# Nanobody design against a Pontibacter ACT domain-containing protein

Target, an ACT domain-containing protein from Pontibacter: MQTLKIYTENKIGVLEKVTTVFTRNRVNIMTLNLRANALQELSLISVSADISQELAQKVIPQLKRIIEVADAKLKEGSKL

Starting nanobody (VHH), numbered sequentially along the chain: EVQLVESGGGLVQAGGSLRLSCVASGIFASLNFMAWYRQPPGNERDWVATIKGGKTFYADSVKGRFTVSRDNAKNTLYLQMNSLEPEDTATYYCWDLDREIWGQGTLVTVSS

Structure prediction before any mutation:
Amino acid sequence: MQTLKIYTENKIGVLEKVTTVFTRNRVNIMTLNLRANALQELSLISVSADISQELAQKVIPQLKRIIEVADAKLKEGSKL
Amino acid sequence: EVQLVESGGGLVQAGGSLRLSCVASGIFASLNFMAWYRQPPGNERDWVATIKGGKTFYADSVKGRFTVSRDNAKNTLYLQMNSLEPEDTATYYCWDLDREIWGQGTLVTVSS
């Protein structure tokens, strides 16, 4: 179980773009949490999935190519 | 082949300013999807700022103090760092998202 943190603008269609990356890589999402704050420019999408670290590292560059995504990374210290 | 070369690092006092440059060697049409990362001594690389197609994003820790910009005529990405703090001490790397290449890094040391 790996958790990816995705820092992104919360605009119409961004969640669809993010989830499409997981679908394209045949990754089943176990949990997805979006924390939006109207006072902040960036929202955090946390995605947990049963994927290898190798596949997670392949997914991260694909997430970063989404124009609204500022950064994406693997959660440090994930123990799941 | 494309290479990224960072420069402008050095020793600076807390509260000071520094401007980093990242020059792309080789044939570049533009620096559309670029980012700055930093690696503090003994730690992992942390995201600092991103510039994408006219949009800019900043990590909370640097927002309001750092500004990313680019000069496409010079194939150069800049990071203007103001109000520097000892916690900003790190090796700074530029990253080309499309080509997935890193520069060699430039060291910034902020003394109190």

All structures and binding outcomes described here were computed, and none was measured.

## Variant 1: D98A

In the starting design, the first baseline, the binder's CDR3 residue D98 formed a salt bridge with R65 on a target helix. Replacing it with alanine was predicted to weaken binding. The variant had no reliable pose, but a methyl group cannot pair with arginine, so the lost charge was a likely cause.

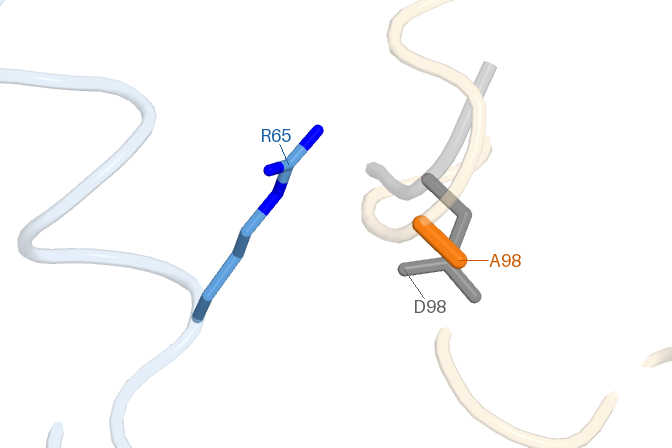
D98A near target R65, with the old side chain in gray, the new one in orange and the target in blue. In every panel, a dashed line is a polar contact in that particular model; the text goes by what most predictions agree on, which may be fewer bonds.

## Variant 2: K52D

The binder's K52, in CDR2, hydrogen-bonded to the backbone of target K64, I66 and V69 and lay against I67. Aspartate here was predicted to impair binding, and the complex could not be modelled with confidence. Lysine donates hydrogen bonds to backbone carbonyls, whereas a short, negative side chain would probably fall short of them or repel them.

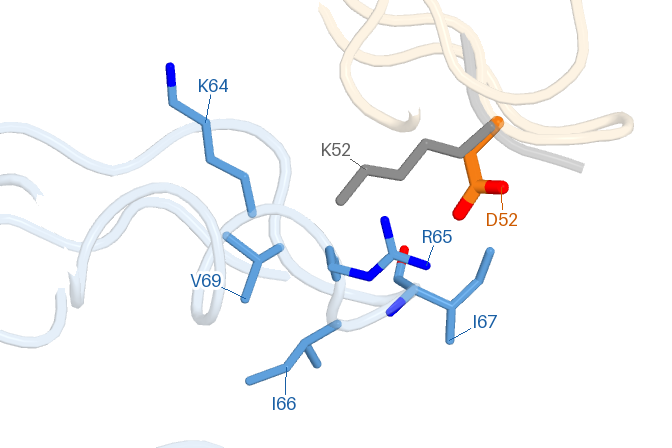
K52D laid onto the baseline pose, with target K64, I66, I67 and V69.

## Variant 3: D98Y

Tyrosine took the place of the binder's D98, the salt-bridge partner of target R65. The mutation was predicted to be damaging and left the binding mode uncertain. An aromatic ring can stack on arginine, but with both small and large neutral replacements faring worse, the negative charge seemed to be what mattered in this baseline.

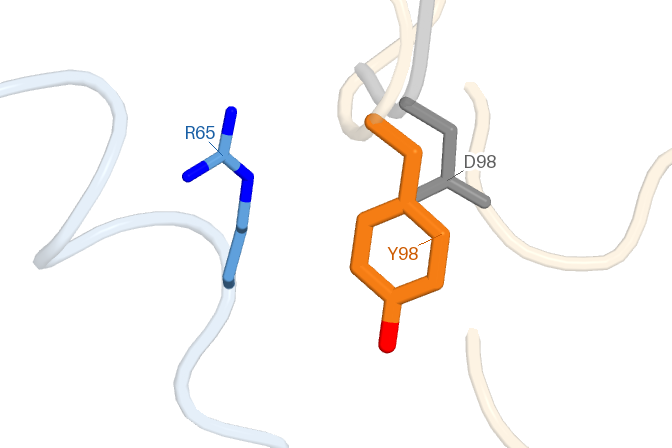
D98Y near target R65.

## Variant 4: F57E

The binder's F57, in CDR2, rested on target E9, L42 and A70. A change to glutamate was predicted to weaken binding. No dependable pose emerged. The mutation probably removed a well-fitting ring from L42 and A70, while also bringing a negative charge close to E9.

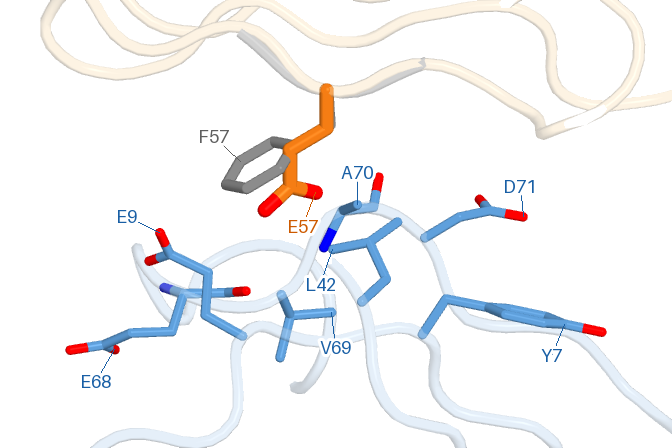
F57E laid onto the baseline pose, with target residues including E9, L42 and A70.

## Variant 5: K52E

This variant put glutamate in place of the binder's K52, which bonded to the target backbone at K64, I66 and V69. Binding was predicted to weaken, with no trustworthy placement of the nanobody. Glutamate reaches farther than aspartate but is no better as a hydrogen-bond donor, suggesting that added length could not make up for the missing amine.

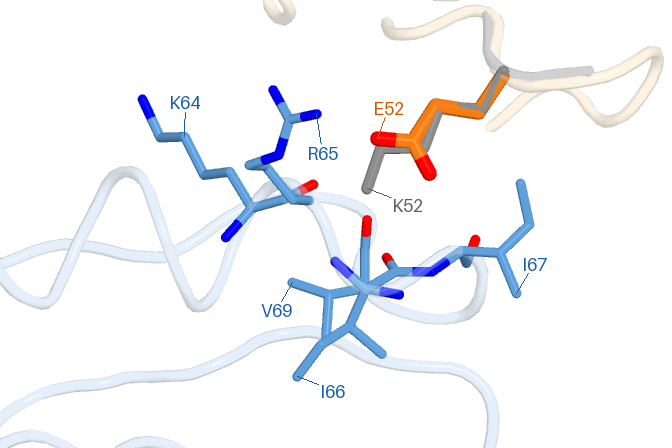
K52E laid onto the baseline pose, with target K64, I66, I67 and V69.

## Variant 6: E100W

The binder's E100, in CDR3, lay against P61 of the target helix. Tryptophan at this position was predicted to impair binding. Aromatic rings often pack well on proline, and without a reliable pose the contacts did not explain the result. Excess bulk or the loss of an acid near the basic helix may have contributed.

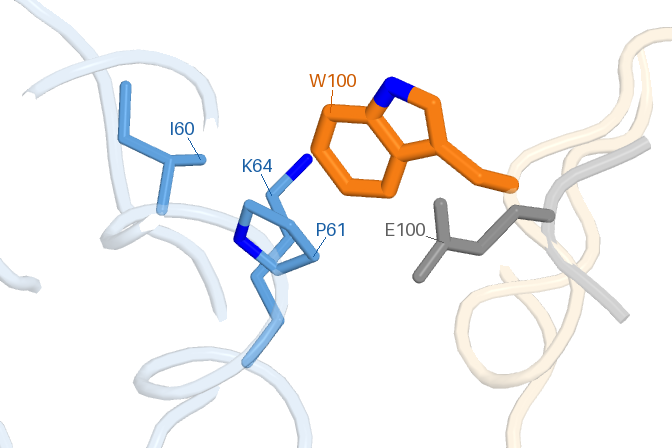
E100W near target I60, P61 and K64.

## Variant 7: F57Y

F57Y added a hydroxyl to the binder ring that contacted target E9, L42 and A70. This conservative mutation was predicted to be damaging, and the nanobody's position became uncertain. The site may have had no room for the extra oxygen, or no suitable partner to compensate for burying it.

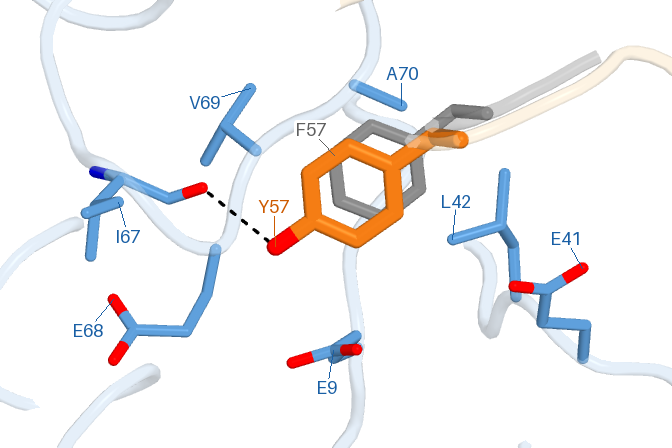
F57Y among target residues including E9, L42 and A70.

## Variant 8: K52L

Leucine replaced the binder's K52, which touched target I67 as well as bonding to the nearby backbone. The prediction was for weaker binding, without a credible pose. Leucine could in principle keep a hydrophobic contact with I67, so the lysine's polar tip was probably the more valuable part.

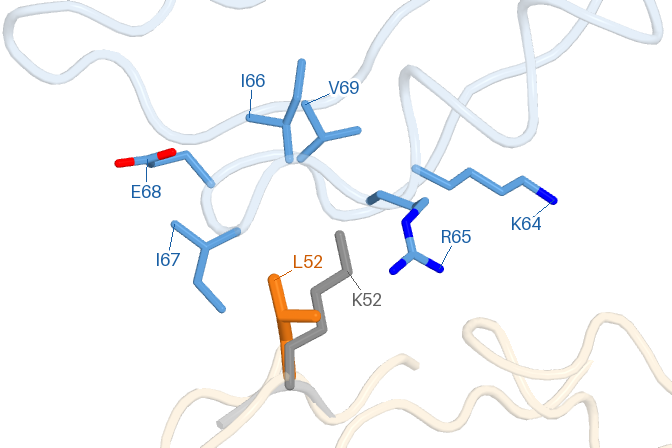
K52L laid onto the baseline pose, with target K64, I66, I67 and V69.

## Variant 9: K52R

K52R kept the positive charge on the binder residue that bonded to the backbone of target K64, I66 and V69. It was predicted to impair binding, and no pose could be assigned with confidence. Charge alone was apparently insufficient. Lysine's compact amine may fit among the carbonyls where the helix gives way to a loop, in a way that arginine's broad, flat guanidinium cannot.

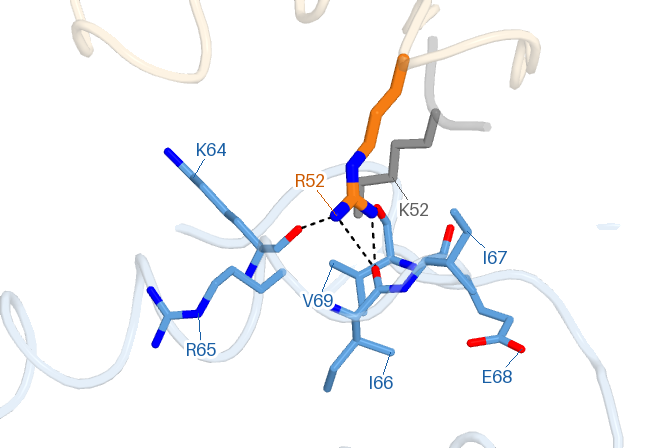
K52R near target K64, I66, I67 and V69.

## Variant 10: L97W

The binder's L97, in CDR3, sat against K64 and R65 of the target helix. Enlarging it to tryptophan was predicted to weaken binding. The modelled complex was unreliable, but a plausible reading is that the indole was too large for the space beside the helix.

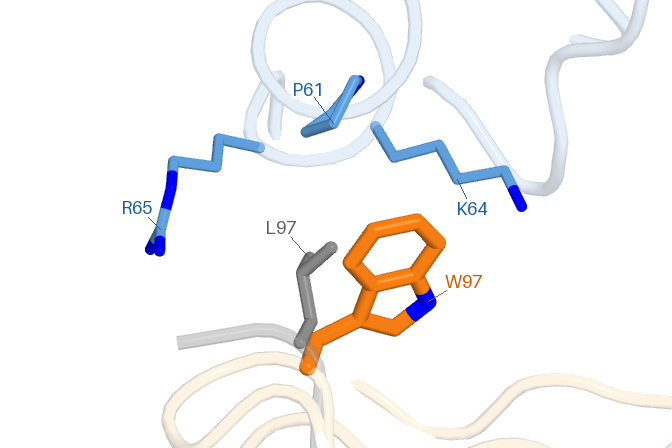
L97W near target P61, K64 and R65.

## Variant 11: L97N

Asparagine, similar in size but polar, replaced the binder's L97 where it met target K64 and R65. This mutation was predicted to improve binding, and the variant became the baseline.

N97 hydrogen-bonded to the backbone of target P61 and kept the contact with K64, though not with R65. Elsewhere, the binder's F33 gained contact with target R65, and its Y37 packed against target D71. The amide probably helped by supplying a directional bond that leucine could not make, without adding bulk.

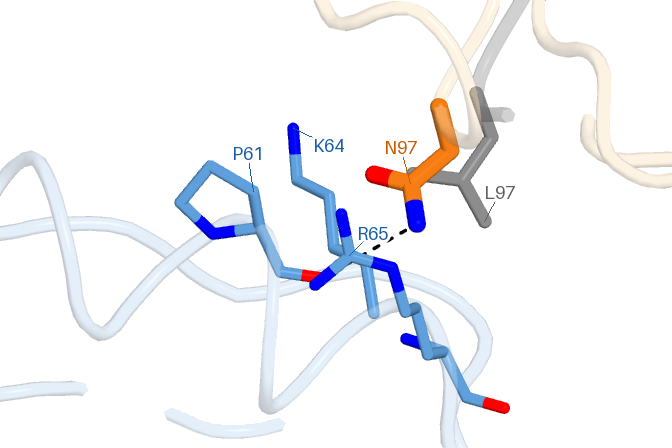
L97N near target P61, K64 and R65.

## Variant 12: F57Y

F57Y was tried again, now with N97 in the baseline, where the binder's F57 still rested on target E9, L42 and A70. It was predicted to weaken binding greatly and gave no convincing pose. The change in CDR3 had evidently not made this CDR2 site any more accommodating of a hydroxyl.

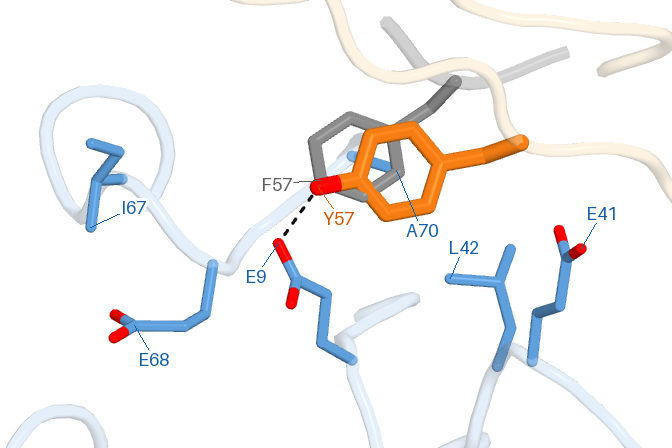
F57Y in the N97 background, with target residues including E9, L42 and A70.

## Variant 13: T56Y

The binder's T56, in CDR2, only grazed target E41. Tyrosine in its place was predicted to be highly damaging, leaving the docking unresolved. So slight a contact did not account for the result. One possibility is that threonine supported the local shape of CDR2, which positioned the neighbouring K55 and F57.

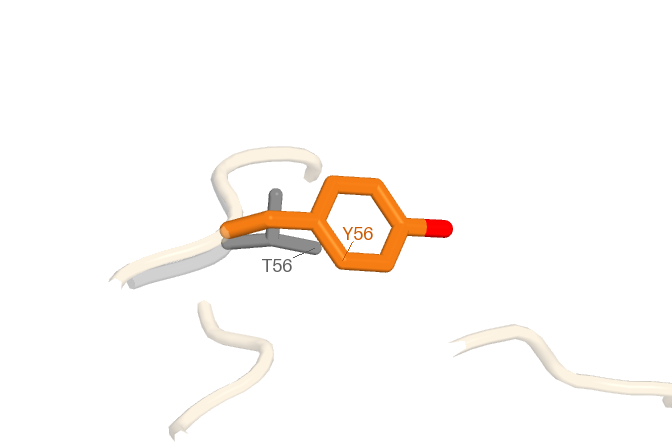
T56Y, with no target residue close enough to be drawn.

## Variant 14: F57I

Isoleucine replaced the binder's F57, keeping a hydrophobic side chain opposite target E9, L42 and A70. Binding was predicted to be severely impaired, and the pose was not dependable. Shape therefore seemed to matter along with hydrophobicity, since a short, branched side chain would not cover the same surface as a flat ring.

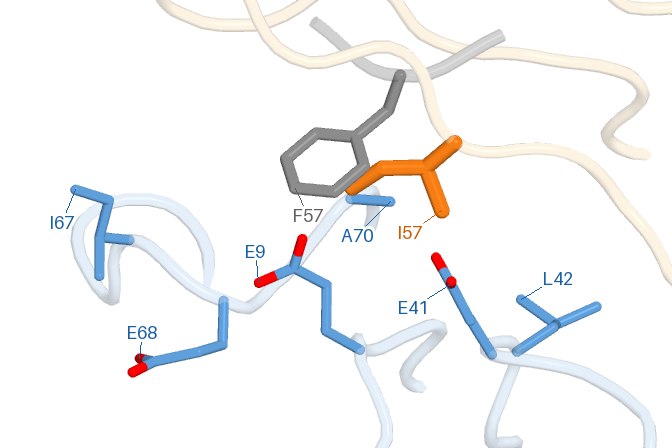
F57I among target residues including E9, L42 and A70.

## Variant 15: F57P

This variant exchanged the binder's F57, with its contacts to target E9, L42 and A70, for proline. The mutation was predicted to weaken binding sharply. No reliable complex was obtained. Like the other replacements, proline probably failed to reproduce the phenyl ring's fit, and its constrained backbone may also have distorted CDR2.

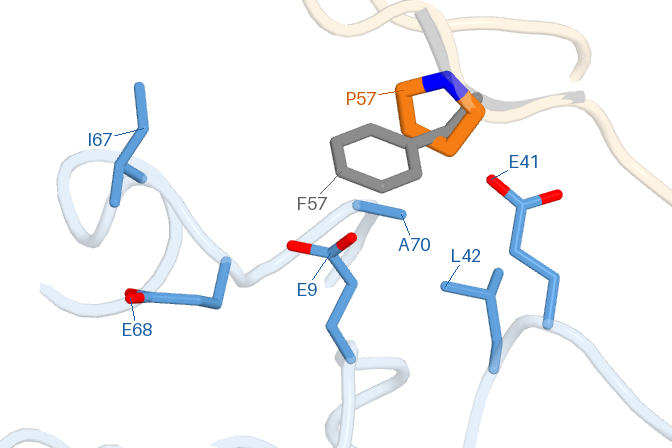
F57P laid onto the baseline pose, with target residues including E9, L42 and A70.

## Variant 16: K52R

Arginine was tested again at the binder's K52, whose bonds to the backbone of target K64, I66 and V69 remained in the N97 baseline. A large loss of binding strength was predicted, with the pose again in doubt. Seeing the same direction in both backgrounds supported the idea that this site needed lysine's geometry as well as its charge.

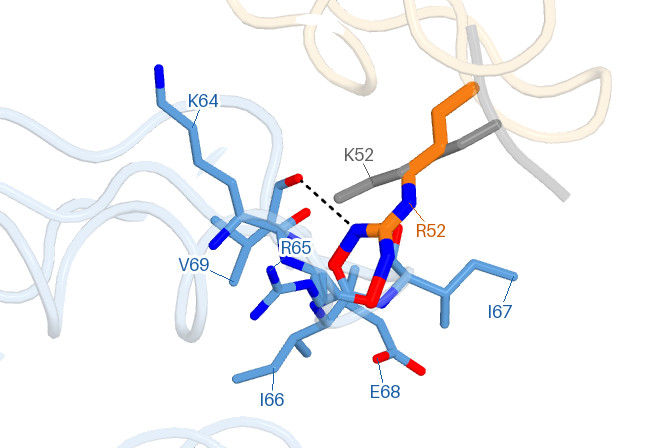
K52R in the N97 background, with target K64, I66, I67 and V69.

## Variant 17: N97R

The binder's N97, which bonded to the backbone of target P61 and touched K64, was changed to arginine. This was predicted to impair binding severely, and the nanobody could not be placed with any certainty. As with tryptophan, the side chain was probably too large. It would also have put a positive charge beside target K64 and R65.

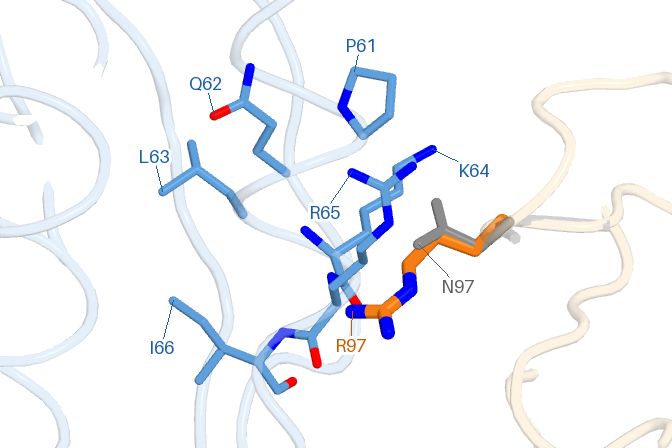
N97R laid onto the baseline pose, with target residues including P61, K64 and R65.

## Variant 18: T50I

The binder's T50, in CDR2, hydrogen-bonded to the backbone of A70 on a target strand. Isoleucine was predicted to be very damaging here and yielded no trustworthy pose. It keeps threonine's branching but swaps the hydroxyl for a larger hydrocarbon group, which likely removed the bond and crowded the strand.

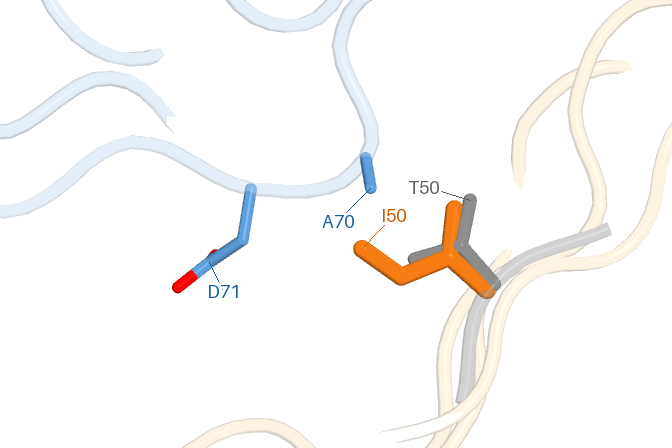
T50I laid onto the baseline pose, with target A70 and D71.

## Variant 19: F33N

The binder's F33, in CDR1, packed against target R65 and I67 in the baseline. Replacing it with asparagine was predicted to strengthen binding greatly, and the mutation was carried forward alongside L97N.

N33 gave up the ring's contacts and hydrogen-bonded to the backbone of target K64, while the binder's N97 gained packing against target P61. The smaller side chain may have let the nanobody settle more closely on the helix, with its amide satisfying an exposed backbone group. This variant could not separate the benefit of the new bond from that of losing bulk.

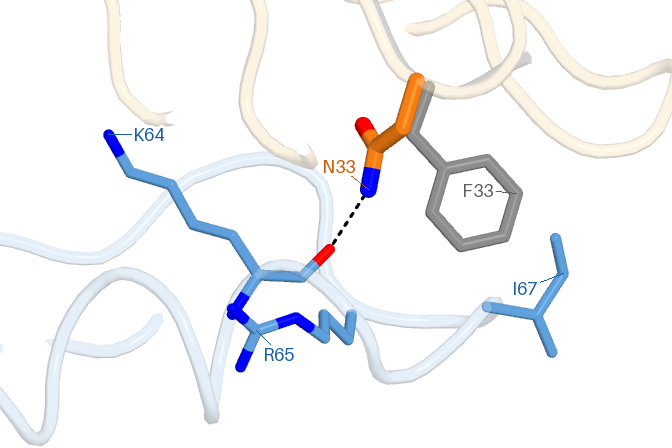
F33N near target K64, R65 and I67.

## The resulting design

The best design overall carried F33N and L97N. It was predicted to bind far more strongly than the starting nanobody, and its interface was modelled with confidence.

Final sequence: EVQLVESGGGLVQAGGSLRLSCVASGIFASLNNMAWYRQPPGNERDWVATIKGGKTFYADSVKGRFTVSRDNAKNTLYLQMNSLEPEDTATYYCWDNDREIWGQGTLVTVSS

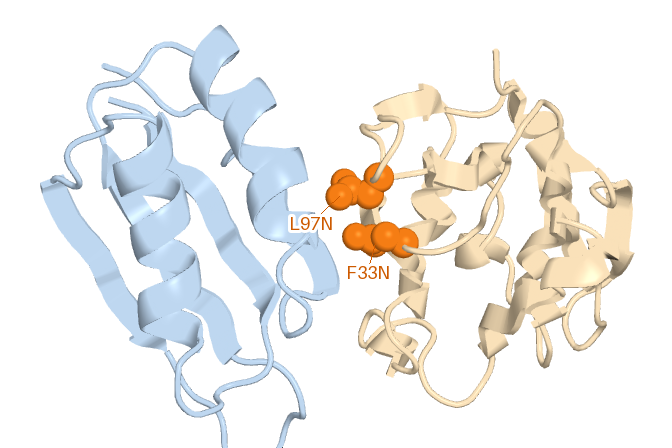
The whole final complex, with the target in pale blue, the binder in pale orange and the side chains of F33N and L97N as orange spheres.

## What this target wants from a binder

The predictions favored compact side chains that hydrogen-bond to the target's backbone along the P61–R65 helix and the loop and strand after it. In the binder, these were N97 to target P61, N33 to target K64, K52 to target K64, I66 and V69, and T50 to target A70. Both gains came from replacing a hydrophobic residue with asparagine. Acidic residues, leucine and arginine all fared worse at 52, as did isoleucine at 50 and the bulky tryptophan and arginine at 97.

Against target E9, L42 and A70, the predictions favored phenylalanine at binder position 57 over every alternative tried, including tyrosine. Beside it, threonine was preferred to tyrosine at 56 despite making little contact.

Acidic CDR3 residues appeared to suit the basic helix. Alanine and tyrosine at binder position 98 and tryptophan at 100 were all predicted to weaken the starting design's binding. In the final model, the salt bridge to target R65 came from E100 rather than D98.

Other binder contacts were never varied, so their importance remained untested. Y37 hydrogen-bonded to target K64 and D71, W47 covered target L42, A70 and D71, and K55 and K63 formed salt bridges with target E9 and E41, respectively. Like charges also remained close, with binder E44 near target E76 and binder K55 near target K11.

Overall, the predictions favored small amides facing the helix, with K52, T50 and F57 retained, and disfavored added bulk or the loss of backbone hydrogen bonds.